The target is the uncharacterized protein YpbS from Bacillus subtilis.

Target sequence: MSEVHKAISAHSSKQHEHIKAFMRLENMRELAIEEAVAKCRNDEPYTTDAINEITEQMNQLAKKGIVPTRRLVSKEMVREYVSRM

Starting minibinder: SLSKRELARQYGIEPPEPKDFAKEPLKFFNKLFKENVKKYGLSKEEQELLGDAMEEDFPYFLMLVGLGSDVEELKEKTKKNVEEVVKLIKAN

Folding the sequences together gives this model.
């Protein structure tokens, strides 16, 4: 592999791995939201702490690259979503 | 009234709805390629290097659109990224 191909590949891989890291967090966040929604639907105690720990990590990645931010989720947001299901 | 899908997006339960421009991202990439070829006078070999790099990046650009990135910000950062690749090509 030539020096130019190595330089281009290193540049591109850094960006692609950053996006992949965001995608892994997005998937984890979606599962955490689903858990909170399910508890809320069943009138069980729930929190959004796990959702927001993941959300904060995603927003830290957004400071370092071109991935988007995600909104923190409150318990009220989950309840309102469930009430409209 | 908001649909269930729109509401889910508002509360972050689903990702933002991507813009419907499946042909627009490809048109943007092709235009950006041609602009850089002309601006920097790329040789045939340099065009192949840039084209290959952009082709590898394109699926990730589509992912970023689908994740709800601001499209104009994404386009601007993509323009800068392509220029960085051209600089790498010219430096080597």
């Amino acid at each position: 592999m030539s020096e130019v191909h190595k330089a281009i590949s290193a540049h591109s891989s850094k960006q692609h791995e950053h996006i992949k890291a965001f995608m892994r967090l997005e998937n984890m966040r979606e599962l955490a939201i689903e858990e909170a929604v399910a508890k809320c639907r069943n009138d069980e105690p729930y929190t959004t702490d796990a959702i927001n720990e993941i959300t904060e990590q995603m927003n830290q990645l957004a400071k370092k690259g071109i991935v988007p931010t995600r909104r923190l989720v409150s318990k009220e947001m989950v309840r309102e979503y469930v009430s409209r299901m | 009234s908001l649909s269930k899908r729109e509401l889910a997006r508002q509360y972050g339960i689903e990702p933002p709805e991507p813009k419907d421009f499946a042909k627009e991202p490809l048109k943007f990439f092709n235009k950006l390629f041609k602009e850089n070829v002309k601006k920097y006078g790329l040789s045939k070999e340099e065009q192949e290097l840039l084209g290959d790099a952009m082709e590898e990046d394109f699926p990730y650009f589509l992912m970023l659109v689908g994740l709800g990135s601001d499209v104009e910000e994404l386009k601007e950062k993509t323009k800068k990224n392509v220029e960085e690749v051209v600089k790498l090509i010219k430096a080597n």

All structures and binding outcomes here are model predictions, not lab measurements.

What does L67Q do? The binder's Leu67, on helix 3, rests against the target's Phe22, Met23 and Pro68 and makes a backbone hydrogen bond to Arg70.

By the model, binding is about as likely as before, so the starting sequence remains the working design. In a shifted pose, Gln67 keeps the bond and touches the target's Met23 and Glu26. A backbone bond needs no particular side chain, which may explain the tolerance.

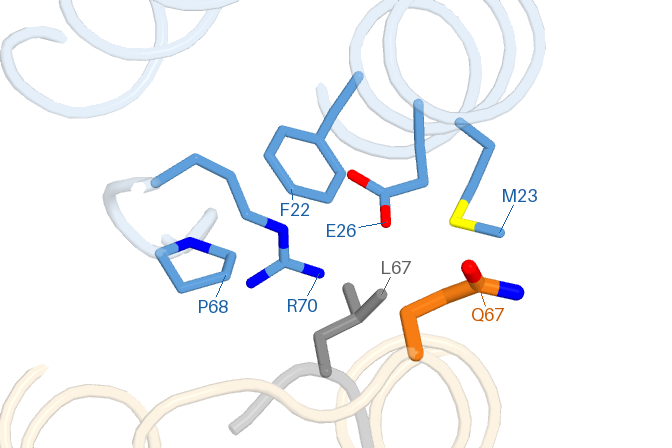
L67Q, with the old side chain in gray, the new one in orange, and the target's Phe22, Met23, Glu26, Pro68 and Arg70 in blue. Only one of the repeated predictions is pictured each time, with dashes for its possible hydrogen bonds; the text counts only contacts that most of the models share.

How about E46Q+L49K+L67M, all on helix 3? Binder Glu46 has no steady partner, Leu49 lies against the target's Val4 and His5, and Leu67 sits as before.

The model finds this variant less likely to bind, and it is dropped. The pose moves, Gln46 stays free, and Met67 keeps most of leucine's contacts, but Lys49 only grazes its target neighbors. Putting a charge beside a hydrophobic valine is the likeliest cost, though this round does not isolate it.

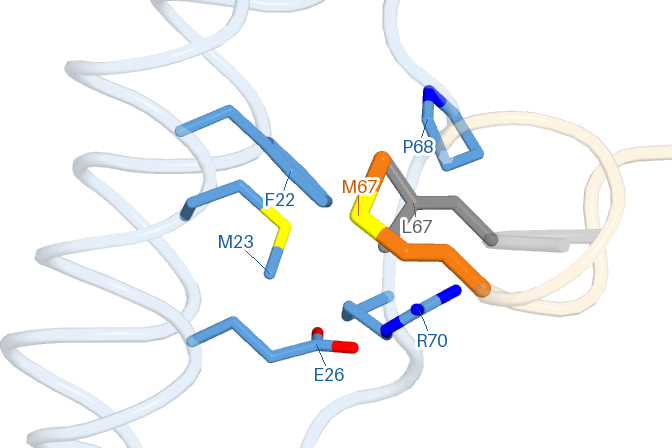
L67M beside the target's Phe22, Met23, Glu26, Pro68 and Arg70.

Does V86I matter? The binder's Val86, on helix 4, has no lasting contact with the target.

Predicted binding holds level, and the working design stands. Ile86 does not reach the target either, so its extra carbon probably has little to offer.

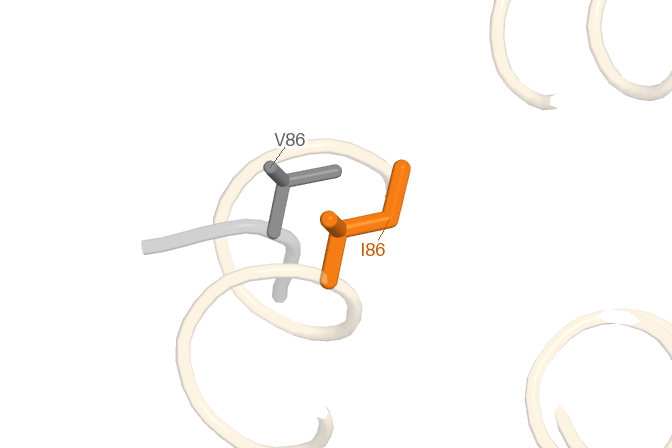
V86I, with no target residue close enough to draw.

What happens with L74M? Binder Leu74, also on helix 4, leans on the target's Ile66.

The design becomes more likely to bind, by the model, and Met74 is carried forward. It lies against the target's Pro68 in a new pose, where binder Tyr60 takes over from Asp57 in hydrogen bonding to target His16, and binder Leu49 reaches target Ile8. The gain may come from this overall reseating more than from any one contact.

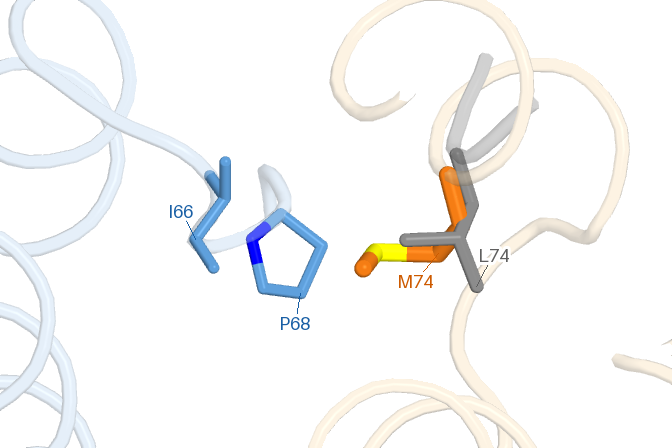
L74M near the target's Ile66 and Pro68, with the old binder laid onto the new pose.

What about L7Y+Q10I+Y11L on helix 1? Binder Leu7 touches target Ile33, Gln10 brushes target Tyr81 and Arg84, and Tyr11 rests on target Met77.

The model sees no real difference, so none is kept. Tyr7 hydrogen bonds to the target's Glu80, Ile10 meets its Arg71, and Leu11 contacts its Val73, Met77 and Tyr81. Those additions may be offset by lost hydrogen bonds to the target's His16 and Arg70.

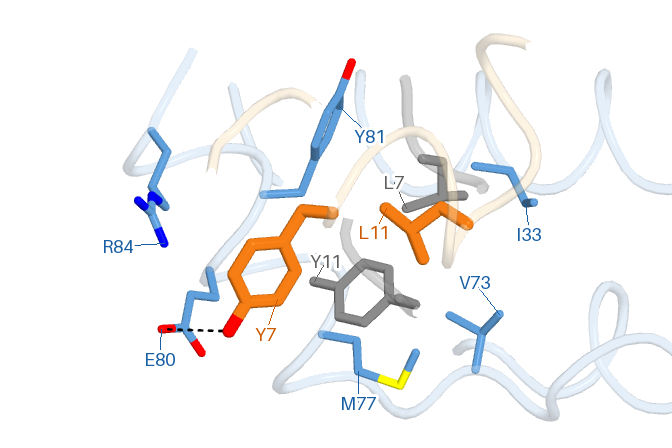
Y11L and L7Y near the target's Val73, Met77, Glu80, Tyr81 and Arg84, with the old binder overlaid on the new pose.

And L7Y+Y11L+M74L? These binder positions currently touch the target's Ile33, Met77 and Pro68, respectively.

The variant is predicted to be about as likely to bind, and the working design keeps Met74. The pose shifts, with Tyr7 and Leu11 both reaching target Tyr81, while Leu74 still touches target Pro68. Methionine may therefore not be essential for that contact, although the helix 1 replacements could be masking a cost.

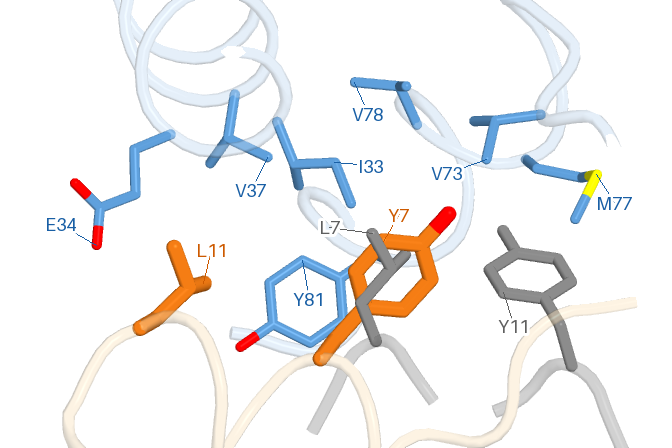
Y11L and L7Y near the target's Ile33, Glu34, Met77 and Tyr81, with the old binder overlaid on the new pose.

Where does Q10I+Y11L+L64F lead? Binder Gln10 skims the target's Tyr81 and Arg84, Tyr11 touches its Met77, and Leu64, on helix 3, sits against its Phe22 and Pro68.

Binding is more likely, by the model, and all three replacements enter the working design. Phe64 keeps leucine's partners and adds the target's Ile19 and Val67. Ile10 settles against target Ile33 and Tyr81, and Leu11 makes a backbone hydrogen bond to target Arg71. The larger ring plausibly fills the hydrophobic space between a target helix and loop, but this round alone cannot divide the credit.

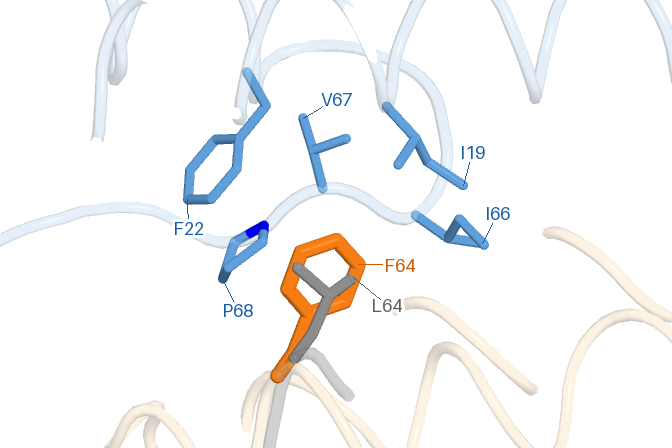
L64F among the target's Ile19, Phe22, Ile66, Val67 and Pro68.

How does L2Y+E6L+I10T fare? Binder Leu2 contacts the target's Glu34 and Tyr81, Glu6 just reaches that tyrosine, and Ile10 lies against it and target Ile33.

The predicted chance of binding hardly moves, so the working design stays. Tyr2 hydrogen bonds to the backbone of target Arg84 and Leu6 rests on target Tyr81, while Thr10 makes only glancing contact. One set of contacts seems to be traded for another.

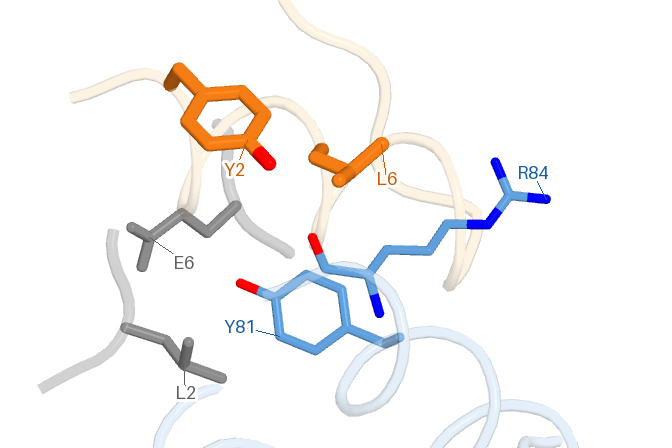
L2Y and E6L by the target's Tyr81 and Arg84, with the old binder superimposed on the new pose.

What comes of S1Y+L2I+I10L? Binder Ser1 grazes the target's Glu34, Leu2 touches its Glu34 and Tyr81, and Ile10 its Ile33 and Tyr81.

The model calls it even, and nothing is carried forward. Tyr1 hydrogen bonds to the target's Arg71 and Glu80, Ile2 meets its Arg71 and Met77, and Leu10 moves to its Arg29. Such easy swapping of partners suggests that this end of the binder has no strongly preferred seat.

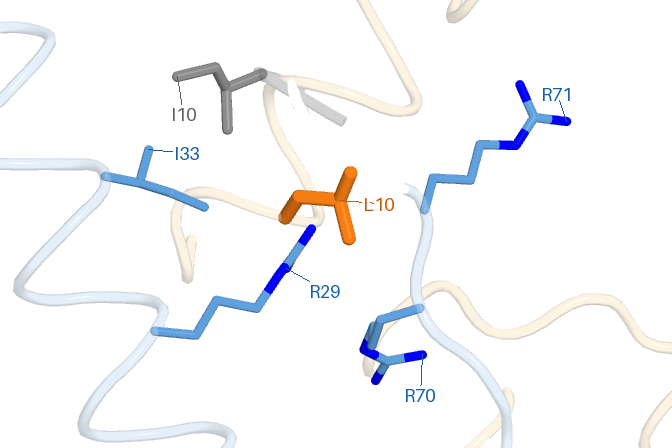
I10L near the target's Arg29, Ile33, Arg70 and Arg71, with the old binder superimposed on the new pose.

What is the effect of I89W? The binder's Ile89, near the end of helix 4, nestles against the target's Val4 and Ile8.

Tryptophan leaves the design less likely to bind, by the model, so Ile89 stays. Trp89 touches the same pair, but binder Leu49 loses the target's Val4 and His5, and binder Asn92 loses its Glu3. The bulky ring probably crowds its neighbors off this patch, echoing the contacts weakened in the round with L49K.

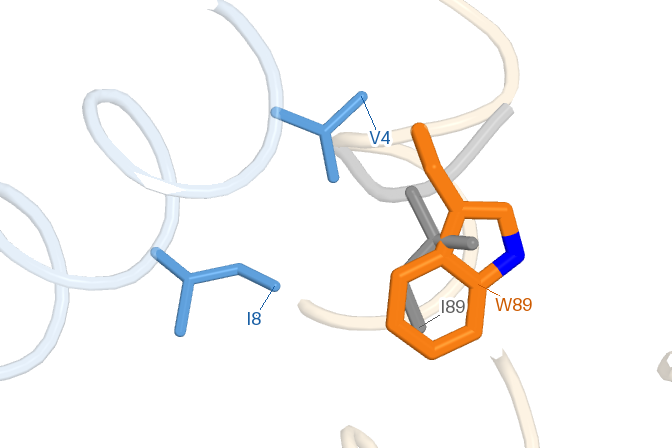
I89W against the target's Val4 and Ile8.

Does L7F+I10E+P25A change the picture? Binder Leu7 and Ile10 both touch target Ile33, Ile10 also meets target Tyr81, and Pro25, on helix 2, has no steady target contact.

The model rates this design slightly more likely to bind, and it becomes the working design. Phe7 lies against the target's Met77 and Tyr81, Glu10 stays on that tyrosine, and Ala25 remains free. An aromatic ring suits methionine and tyrosine neighbors, and alanine might steady its helix, but the small gain cannot be assigned to one replacement.

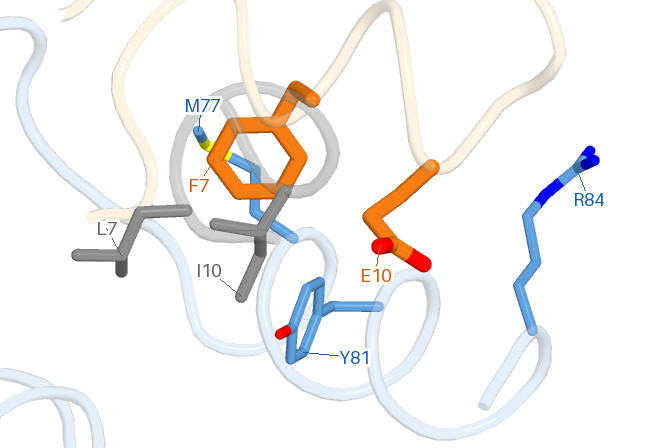
I10E and L7F by the target's Met77, Tyr81 and Arg84, with the old binder laid onto the new pose.

What about E10I+E46Q+A53S? Binder Glu10 rests on target Tyr81, while Glu46 and Ala53 have no regular partners across the interface.

Binding comes out neither more nor less likely in the model, and the variant is set aside. Ile10 only brushes the target's Arg71 and Met77, and Gln46 and Ser53 find no partner. Glutamate at position 10 therefore looks dispensable.

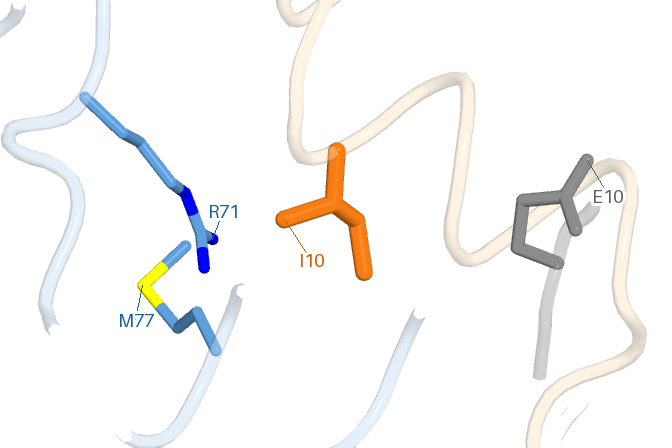
E10I near the target's Arg71 and Met77, with the old binder laid onto the new pose.

What does F64L do? The binder's Phe64 contacts the target's Ile19, Phe22, Val67 and Pro68.

By the model, the design is less likely to bind, so phenylalanine stays. The pose shifts, Leu64 keeps only Phe22 and Pro68, and binder Glu56 loses its hydrogen bond to target Ser12. Because this replacement comes alone, it supports the idea that the ring contributed to the earlier gain by spanning the patch.

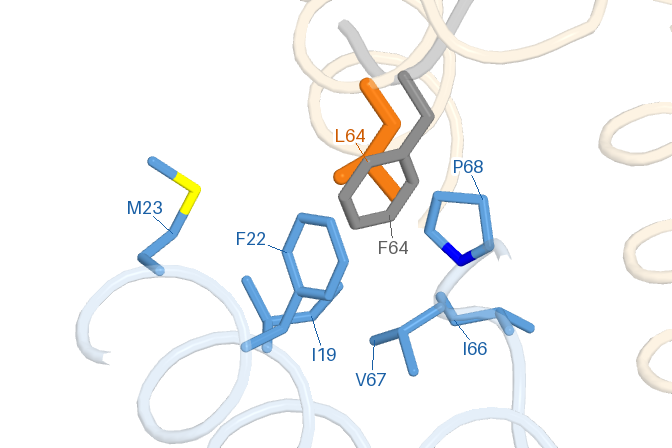
F64L among the target's Ile19, Phe22, Met23, Ile66, Val67 and Pro68.

How does D52E+L67M+N92Q turn out? Binder Asp52 has no steady contact, Leu67 now only skims the target's Met23, Glu26 and Arg70, and Asn92 touches its Glu3 and Val4.

The prediction is essentially unchanged, and the working design stands. Glu52 stays free, Met67 rests on target Met23 and Glu26, and Gln92 keeps asparagine's partners. L67M and E46Q have now each appeared in a neutral round, which points further toward L49K as the earlier problem.

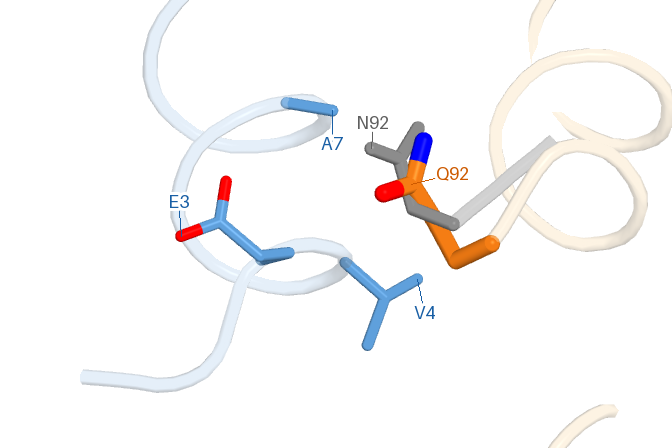
N92Q beside the target's Glu3, Val4 and Ala7.

The best design overall carries L7F+Q10E+Y11L+P25A+L64F+L74M. By the model, it is far more likely to bind than the start, and its interface is predicted with confidence.

Final sequence: SLSKREFARELGIEPPEPKDFAKEALKFFNKLFKENVKKYGLSKEEQELLGDAMEEDFPYFLMFVGLGSDVEEMKEKTKKNVEEVVKLIKAN

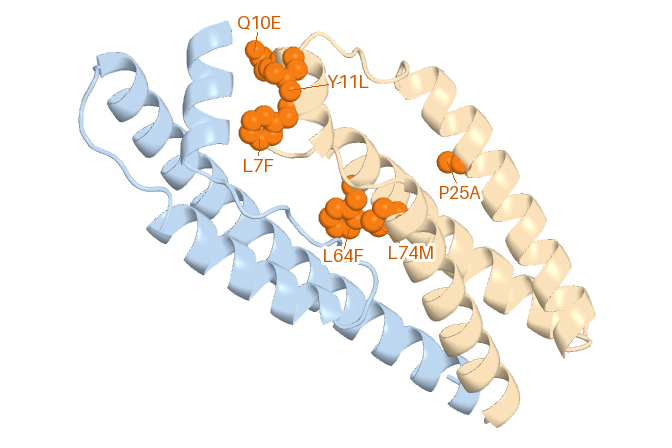
The final complex, with the target in pale blue, the binder in pale orange, and side chains that differ from the start as orange spheres.

The predictions favor a binder that holds YpbS mainly through helices 3 and 4. The clearest preference is for phenylalanine over leucine at binder position 64, bridging the target's Ile19, Phe22, Val67 and Pro68. Nearby, position 74 offers a hydrophobic side chain to target Pro68, with methionine preferred when tested alone. Around this core, binder Glu56, Asp57, Tyr60 and Asn81 hydrogen bond along the target helix from His11 to His16, while binder Ser69, Glu73 and Lys77 bond to the loop around Pro68, though none of these was varied.

At the target's Val4 and Ile8, the predictions favor medium-sized aliphatic side chains such as binder Leu49 and Ile89, so avoid tryptophan at 89 and probably a charge at 49. Phe7 may help a little, while position 67 and the binder's first residues accept varied chemistry, and extra contacts there do not by themselves make predicted binding more likely.